Antibody substitutions at a Burkholderia Rap1a interface

The target is a Rap1a immunity protein domain-containing protein from Burkholderia.

Target sequence: MRTRYKAAAAAFLFATTIGAHAEITTGAKLQEWLSSNDGALHLAATMYIVGVLDDDGVLQAAEMKGLMKPDQAPRHLCASGKAKGPELQQSVARMLNERPELKRMPAVLAVRAALARDYPCS

Starting antibody Fv, with heavy (H:) and light (L:) chains each numbered sequentially: VH: EVQLVQSGAEVKKPGASVKVSCKASGYTDDLYFMHWVRQAPGQGLEWIGGILVGVNMTKYRRKFQGRVTMTADTSTSTVYMELSSLRSEDTAVYYCTRLEYRDDIEFFAYWGQGTLVTVSS VL: DVQVTQSPSSLSASVGDRVTITCRSSQSTHGWDGYDDLSWYLHKPGKAPQLLIYGASNRASGVPDRFSGSGSGTDFTLTISSLQPEDFATYYCLQEDEFLYTFGQGTKVEIK

Predicted starting complex, target first:
Amino acid sequence: MRTRYKAAAAAFLFATTIGAHAEITTGAKLQEWLSSNDGALHLAATMYIVGVLDDDGVLQAAEMKGLMKPDQAPRHLCASGKAKGPELQQSVARMLNERPELKRMPAVLAVRAALARDYPCS
Amino acid sequence: EVQLVQSGAEVKKPGASVKVSCKASGYTDDLYFMHWVRQAPGQGLEWIGGILVGVNMTKYRRKFQGRVTMTADTSTSTVYMELSSLRSEDTAVYYCTRLEYRDDIEFFAYWGQGTLVTVSS
Amino acid sequence: DVQVTQSPSSLSASVGDRVTITCRSSQSTHGWDGYDDLSWYLHKPGKAPQLLIYGASNRASGVPDRFSGSGSGTDFTLTISSLQPEDFATYYCLQEDEFLYTFGQGTKVEIK
Repeated sequence: MRTRYKAAAAAFLFATTIGAHAEITTGAKLQEWLSSNDGALHLAATMYIVGVLDDDGVLQAAEMKGLMKPDQAPRHLCASGKAKGPELQQSVARMLNERPELKRMPAVLAVRAALARDYPCS
Repeated sequence: EVQLVQSGAEVKKPGASVKVSCKASGYTDDLYFMHWVRQAPGQGLEWIGGILVGVNMTKYRRKFQGRVTMTADTSTSTVYMELSSLRSEDTAVYYCTRLEYRDDIEFFAYWGQGTLVTVSS
Repeated sequence: DVQVTQSPSSLSASVGDRVTITCRSSQSTHGWDGYDDLSWYLHKPGKAPQLLIYGASNRASGVPDRFSGSGSGTDFTLTISSLQPEDFATYYCLQEDEFLYTFGQGTKVEIK
């Protein structure tokens, strides 16, 4: 069970160089954080989601510099500047409730699906 | 009911690339997994990879990593698989198939009709 | 990577025979949520594969009662209780592990 979600499962582009024993945050874990009354867990959820947004910014920069082809990157996210922490949390919580299959998957999939749906780059 | 219609047969020379399309019609979701499976003559079914349509994240079998690219065009409900640096052993029928879930159990419910790709000198 | 082995690779049988095909995985199919991520497909030349069994034992819609699946962990079985003329085909099991999908090598069921 420990290496069940090796980096190869977490983010198809990000996982190619990660060591075999890294533990991936699942959608179920992220949902646990989002539904907790503990302020530290809510902060953890927000920092995870912001981390995904920050990484998406890096992927956009890599495309602009020619280090990555557009069809090798995930669909870009446009939630930055449109939503704050509570709104981001609600978007991700709705996605995990509506799509329970995402709970067994890396949490980044639920985050990207939620934010792409709720904050499109029109 | 989902229907998957693939592009027509292709004949290619070694070293070329091929891009096979799979158009979804009927009821379609904005977030779903599309996978590609092939069968070479005299061989079994072989999974190539998949794409999460909606976010464009992909996963490929290691032997195809670096030669395969999967993309989606949501405006046309079409998924593409491009295979480069073709060799004669890439001659196969290529199927698209959509992953479905029932009670958190996954299975390949919908299949395209298949696309024959022939790689010959 | 997971290795998935079917047995036998081929068999000859007559209409009415009971047919048993086995599928063995190098790793358990039990997920962290208790599911067996194994499915069975039928494939005939010139046609797309057809789902028969999902979740090791659940018959897909429209699949006749003569098809049944069983097993858990690493060992799974597809049984056809009374073979019919339309059942001569190649059968595949499929396992998912960490978003990698592995087919067994197939079992060809031929007319004796």

All structures and binding effects are computed, not measured, and may be mistaken.

Trial 1, H:Leu52Phe in CDR-H2, is predicted to stabilize the complex. Among target residues, written without a prefix, leucine touches only Leu109, whereas phenylalanine also reaches Leu102 and Ala113. The pose shifts, bringing H:Leu31 against Met95 and H:Phe33 against Leu102 and Leu109. The ring probably fills this hydrophobic, helical patch more completely, and it enters the parent sequence.

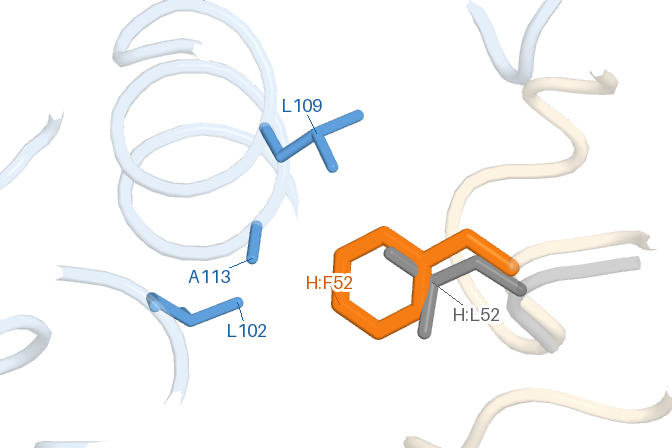
H:Leu52Phe beside Leu102, Leu109 and Ala113, with the old side chain gray, the new one orange and target residues blue. Here and below, any dashes link polar atoms that lie close in one sampled model; some don't hold up in repeat predictions, and the text doesn't count them.

Trial 2 combines H:Phe33Ile/L:Phe99Tyr and is predicted to destabilize the complex greatly. In a shifted pose, the CDR-L3 tyrosine hydrogen-bonds to the Arg104 backbone, but the CDR-H1 isoleucine keeps only Met105, giving up Leu102 and Leu109. Lost hydrophobic packing may outweigh the new bond, although the substitutions cannot be judged separately.

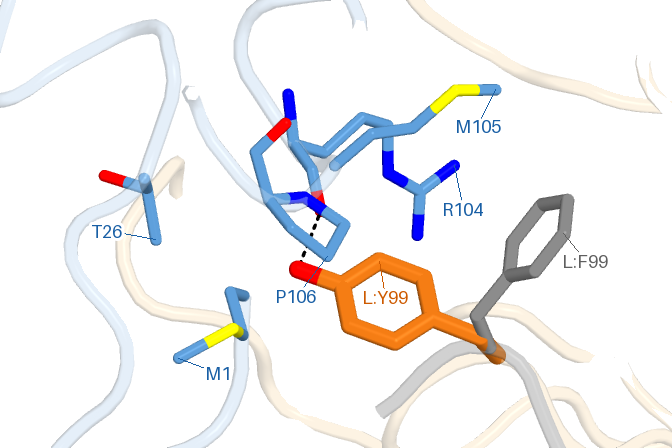
L:Phe99Tyr with target residues Arg104, Met105 and Pro106.

For H:Phe52Leu/H:Asp104Leu, trial 3, the prediction is a large destabilization. The pair removes the ring gained in trial 1 and replaces a CDR-H3 aspartate whose backbone bonds to Arg104. No reliable pose emerges. The reversal probably contributes, while the effect of H:Asp104Leu remains unknown.

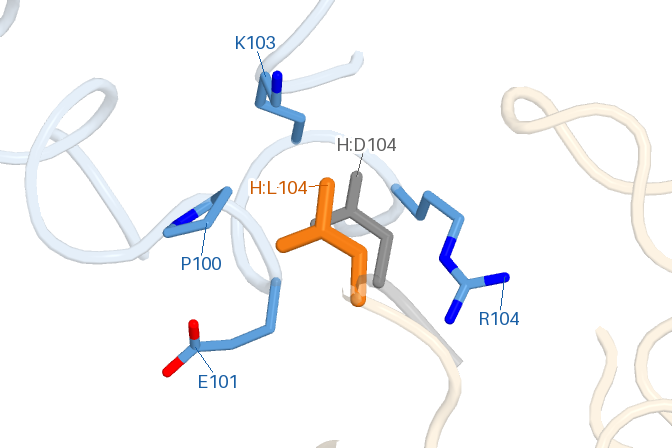
H:Asp104Leu laid onto the parent pose, near Glu101, Lys103 and Arg104.

In trial 4, H:Gly54Gln is predicted to destabilize the complex severely. The backbone of this CDR-H2 glycine hydrogen-bonds to Arg75. The variant cannot be placed with confidence, so it is only an inference that the loop needs glycine's small size or conformational freedom.

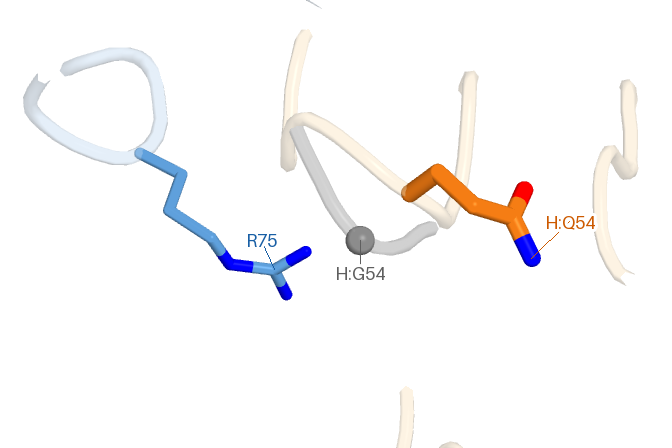
H:Gly54Gln with target residue Arg75.

Trial 5 introduces H:Phe52Trp/H:Asn56Ile, and the modelled complex is far less stable. Tryptophan retains Leu109 but trades Leu102 and Ala113 for Met105 and Pro106, while isoleucine only grazes Pro74, where asparagine had rested. As the pose moves, H:Leu31 and H:Phe33 lose packing. The indole may be too large for the space phenylalanine fills, though the second substitution could share responsibility.

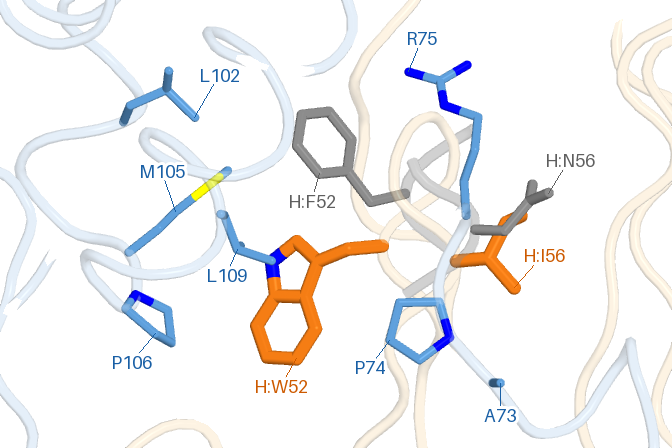
H:Phe52Trp/H:Asn56Ile with Pro74, Leu102, Met105, Pro106 and Leu109.

H:Leu31Asp, trial 6, is predicted to destabilize the complex strongly. This CDR-H1 leucine lies against Met95, Arg99 and Ala113, with its backbone bonded to Arg99. The variant yields no dependable pose, but a carboxylate would plausibly be costly to strip of water in this partly nonpolar site.

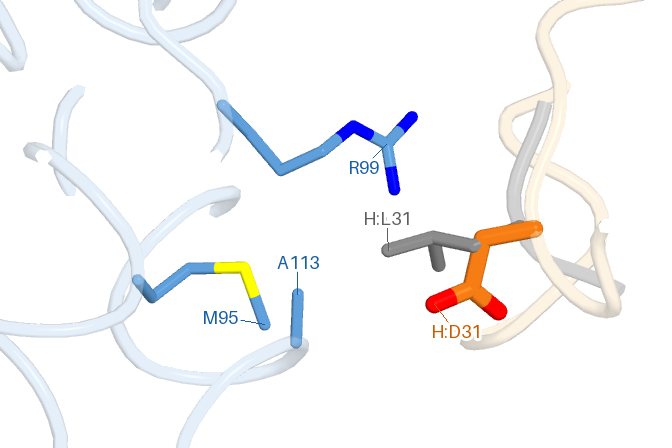
H:Leu31Asp with Met95, Arg99 and Ala113.

Trial 7 pairs H:Gly54Gln/L:Glu98Ala, with a large predicted loss of stability. The CDR-L3 glutamate has no persistent target contact in the parent, and the variant's placement is uncertain. Replacing the glycine beside Arg75 suffices for such a loss in trial 4, and the alanine evidently fails to rescue it.

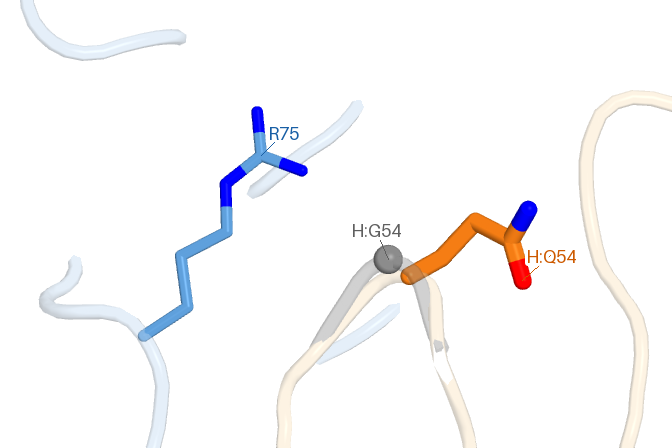
The H:Gly54Gln substitution and Arg75 of the target.

In trial 8, H:Leu31Gln leaves predicted stability about the same. Glutamine loses Met95 but keeps the backbone bond to Arg99 and the packing against Ala113, adding a hydrogen bond to the latter's backbone. Being longer than aspartate and uncharged, it seems able to exchange some packing for a polar contact. The parent sequence keeps leucine.

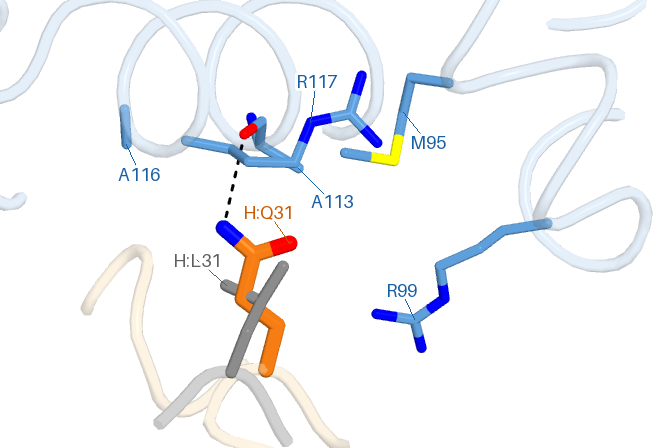
H:Leu31Gln among Met95, Arg99, Ala113, Ala116 and Arg117.

Trial 9, L:Gly31Asn in CDR-L1, has no appreciable predicted effect. Glycine makes no lasting contact and asparagine merely brushes Arg104, suggesting a peripheral position. The substitution is not retained.

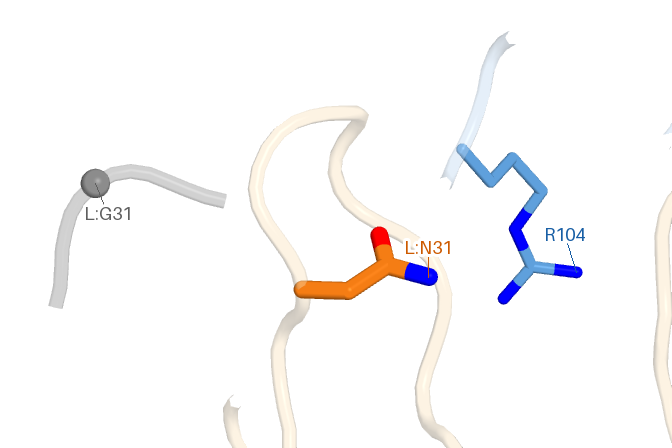
L:Gly31Asn near Arg104, with the old binder laid onto the new pose.

Trial 10 combines L:Trp32Tyr/L:Phe99Trp and is predicted to stabilize the complex greatly. The pose shifts, and the CDR-L1 tyrosine meets Ala28, Lys103 and Arg104 where tryptophan had met Ile24 and Thr26. In CDR-L3, the new tryptophan contacts Leu109 in place of phenylalanine's Met105. H:Asn56 gains a hydrogen bond to the Ala73 backbone, while H:Asp104 loses its bond to Arg104. The rearranged aromatic bulk may seat the whole Fv better, but neither substitution can be credited alone. Both join the parent sequence.

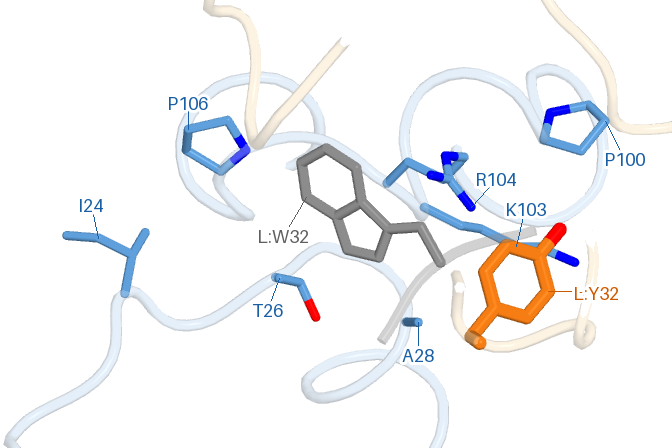
L:Trp32Tyr with Ile24, Thr26, Ala28, Lys103 and Arg104.

With H:Ile105Tyr/H:Glu106Phe in CDR-H3, trial 11 is predicted to stabilize the complex. The glutamate had scarcely reached Met105, whereas phenylalanine lies against Glu101, Arg104 and Met105. Tyrosine, replacing an isoleucine with no regular contact, only skims Arg104. The adjusted pose restores the H:Asp104 bond and brings L:Tyr35 onto Arg104, although L:Tyr32 loses contacts. Added packing and removal of a negative charge near Glu101 are plausible causes. The pair is carried forward.

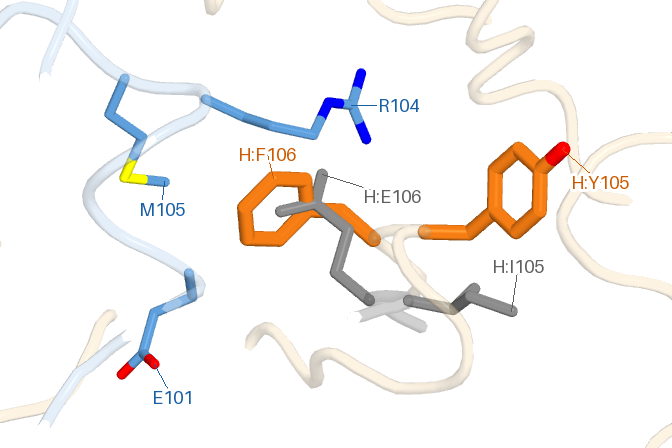
H:Ile105Tyr/H:Glu106Phe with Glu101, Arg104 and Met105.

Trial 12, H:Tyr101His/L:Tyr35Asp, lowers the predicted stability of the complex. The CDR-H3 histidine hydrogen-bonds to Glu101 but loses tyrosine's contact with Pro100, and the CDR-L1 aspartate fails to engage Arg104 despite its opposite charge. Broad tyrosine rings appear to suit this surface better than the smaller polar pair.

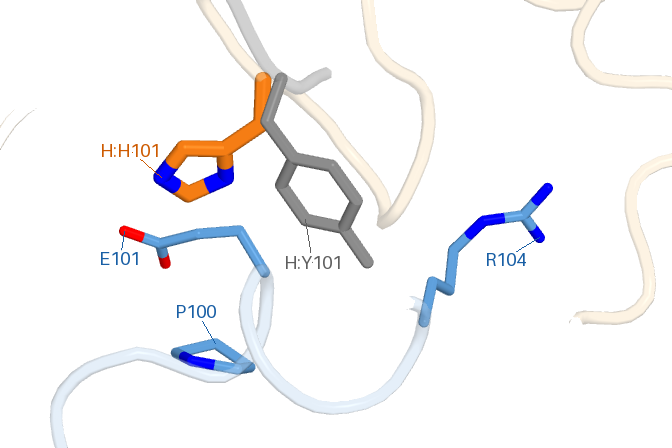
H:Tyr101His with Pro100, Glu101 and Arg104.

In trial 13, H:Asp29Arg/H:Tyr32Leu is predicted to destabilize the complex sharply. The CDR-H1 aspartate forms a salt bridge with Arg99. Arginine bridges to Glu101 instead but sets its positive charge beside Arg99, making repulsion a likely cause. Neither residue at heavy position 32 holds a target contact, though an effect on loop shape is possible.

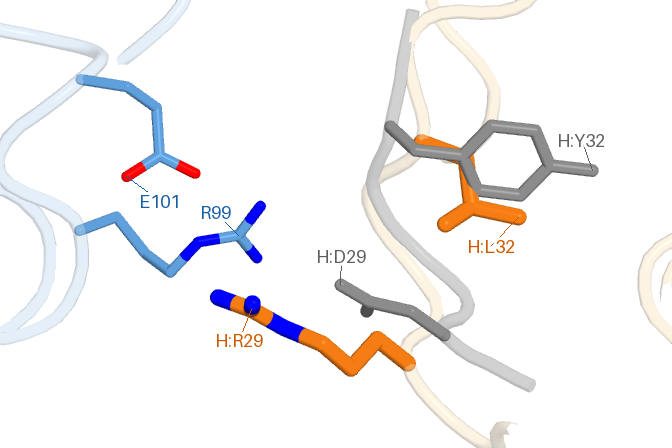
H:Asp29Arg/H:Tyr32Leu with Arg99 and Glu101.

H:Asp29Thr/H:Phe33Val, trial 14, gives a much less stable modelled complex. Threonine cannot form the Arg99 salt bridge, and valine leaves Leu102 and Leu109 while hardly reaching Met105. As in trial 2, H:Phe52 loses Ala113 and H:Met57 loses Arg112, suggesting that the H:Phe33 ring also supports its neighbors. The costs in charge and packing cannot be separated.

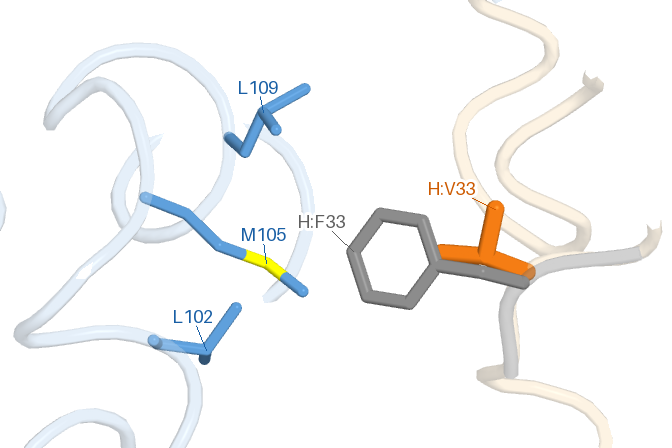
H:Phe33Val with Leu102, Met105 and Leu109.

Trial 15 makes H:Asn56Gly/H:Arg102Tyr, and predicted stability is essentially unchanged. Glycine retains little of asparagine's contact with Pro74, and heavy position 102 engages the target in neither form. The H:Gly54 bond to Arg75 also disappears, so losing that bond alone probably does not explain trial 4. The parent sequence stays as it is.

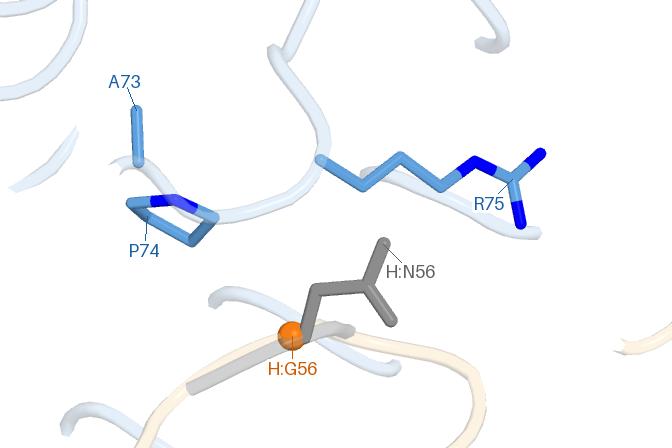
H:Asn56Gly with Ala73, Pro74 and Arg75.

Trial 16, H:Leu31Asp/L:Trp99Phe, is predicted to destabilize the complex. Aspartate keeps the backbone bond to Arg99 but none of leucine's packing, and the H:Asp29 salt bridge breaks in the shifted pose. In the current parent, L:Trp99 touches Ile24, Met105 and Pro106 and hydrogen-bonds to the Arg104 backbone. Phenylalanine, smaller and without a side-chain donor, loses Ile24 and that bond. Trial 6 implicates the aspartate, while the share due to phenylalanine is unresolved.

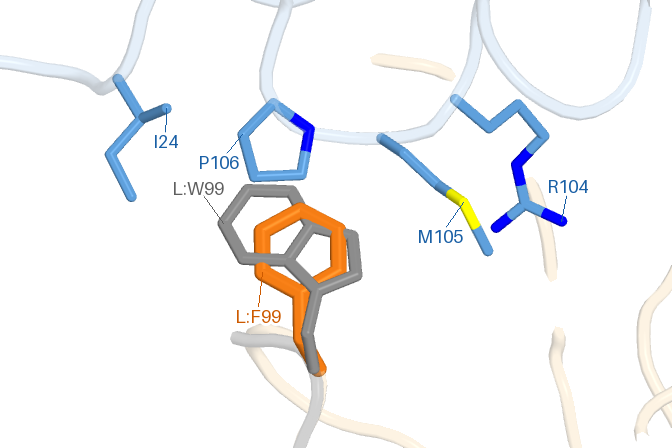
L:Trp99Phe with Ile24, Arg104, Met105 and Pro106.

The best design is that of trial 11, carrying H:Leu52Phe/H:Ile105Tyr/H:Glu106Phe/L:Trp32Tyr/L:Phe99Trp. It is predicted to form a far more stable complex than the starting Fv, with a confidently modelled interface.

Final sequence: VH: EVQLVQSGAEVKKPGASVKVSCKASGYTDDLYFMHWVRQAPGQGLEWIGGIFVGVNMTKYRRKFQGRVTMTADTSTSTVYMELSSLRSEDTAVYYCTRLEYRDDYFFFAYWGQGTLVTVSS VL: DVQVTQSPSSLSASVGDRVTITCRSSQSTHGYDGYDDLSWYLHKPGKAPQLLIYGASNRASGVPDRFSGSGSGTDFTLTISSLQPEDFATYYCLQEDEWLYTFGQGTKVEIK

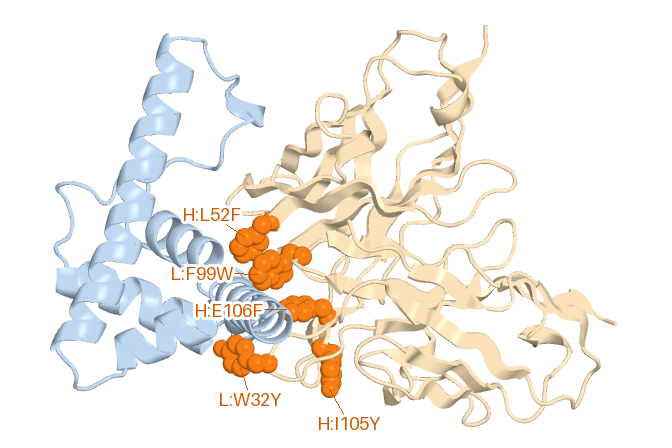
The whole final complex, with the target pale blue, the binder pale orange and side chains that differ from the start as orange spheres.

The predictions favor aromatic coverage of the target's hydrophobic surface around Leu102, Met105 and Leu109, supplied by H:Phe33 and H:Phe52. H:Phe106 and L:Trp99, each introduced with a partner substitution, extend that coverage toward Glu101 and Pro106, flanked by H:Tyr101 and L:Tyr35. Acidic H:Asp29 and L:Asp37 pair with Arg99 and Arg104, and H:Val55 and H:Met57 add nonpolar contact at Arg112, though of these only H:Asp29 is varied. Heavy position 31 suits uncharged leucine or glutamine, and heavy position 54 is best left as glycine.

The predictions disfavor aspartate at heavy position 31 and glutamine at heavy position 54. Paired substitutions also argue against small aliphatic residues at heavy position 33, tryptophan at heavy position 52, and removing or reversing the negative charge beside the target's Arg99.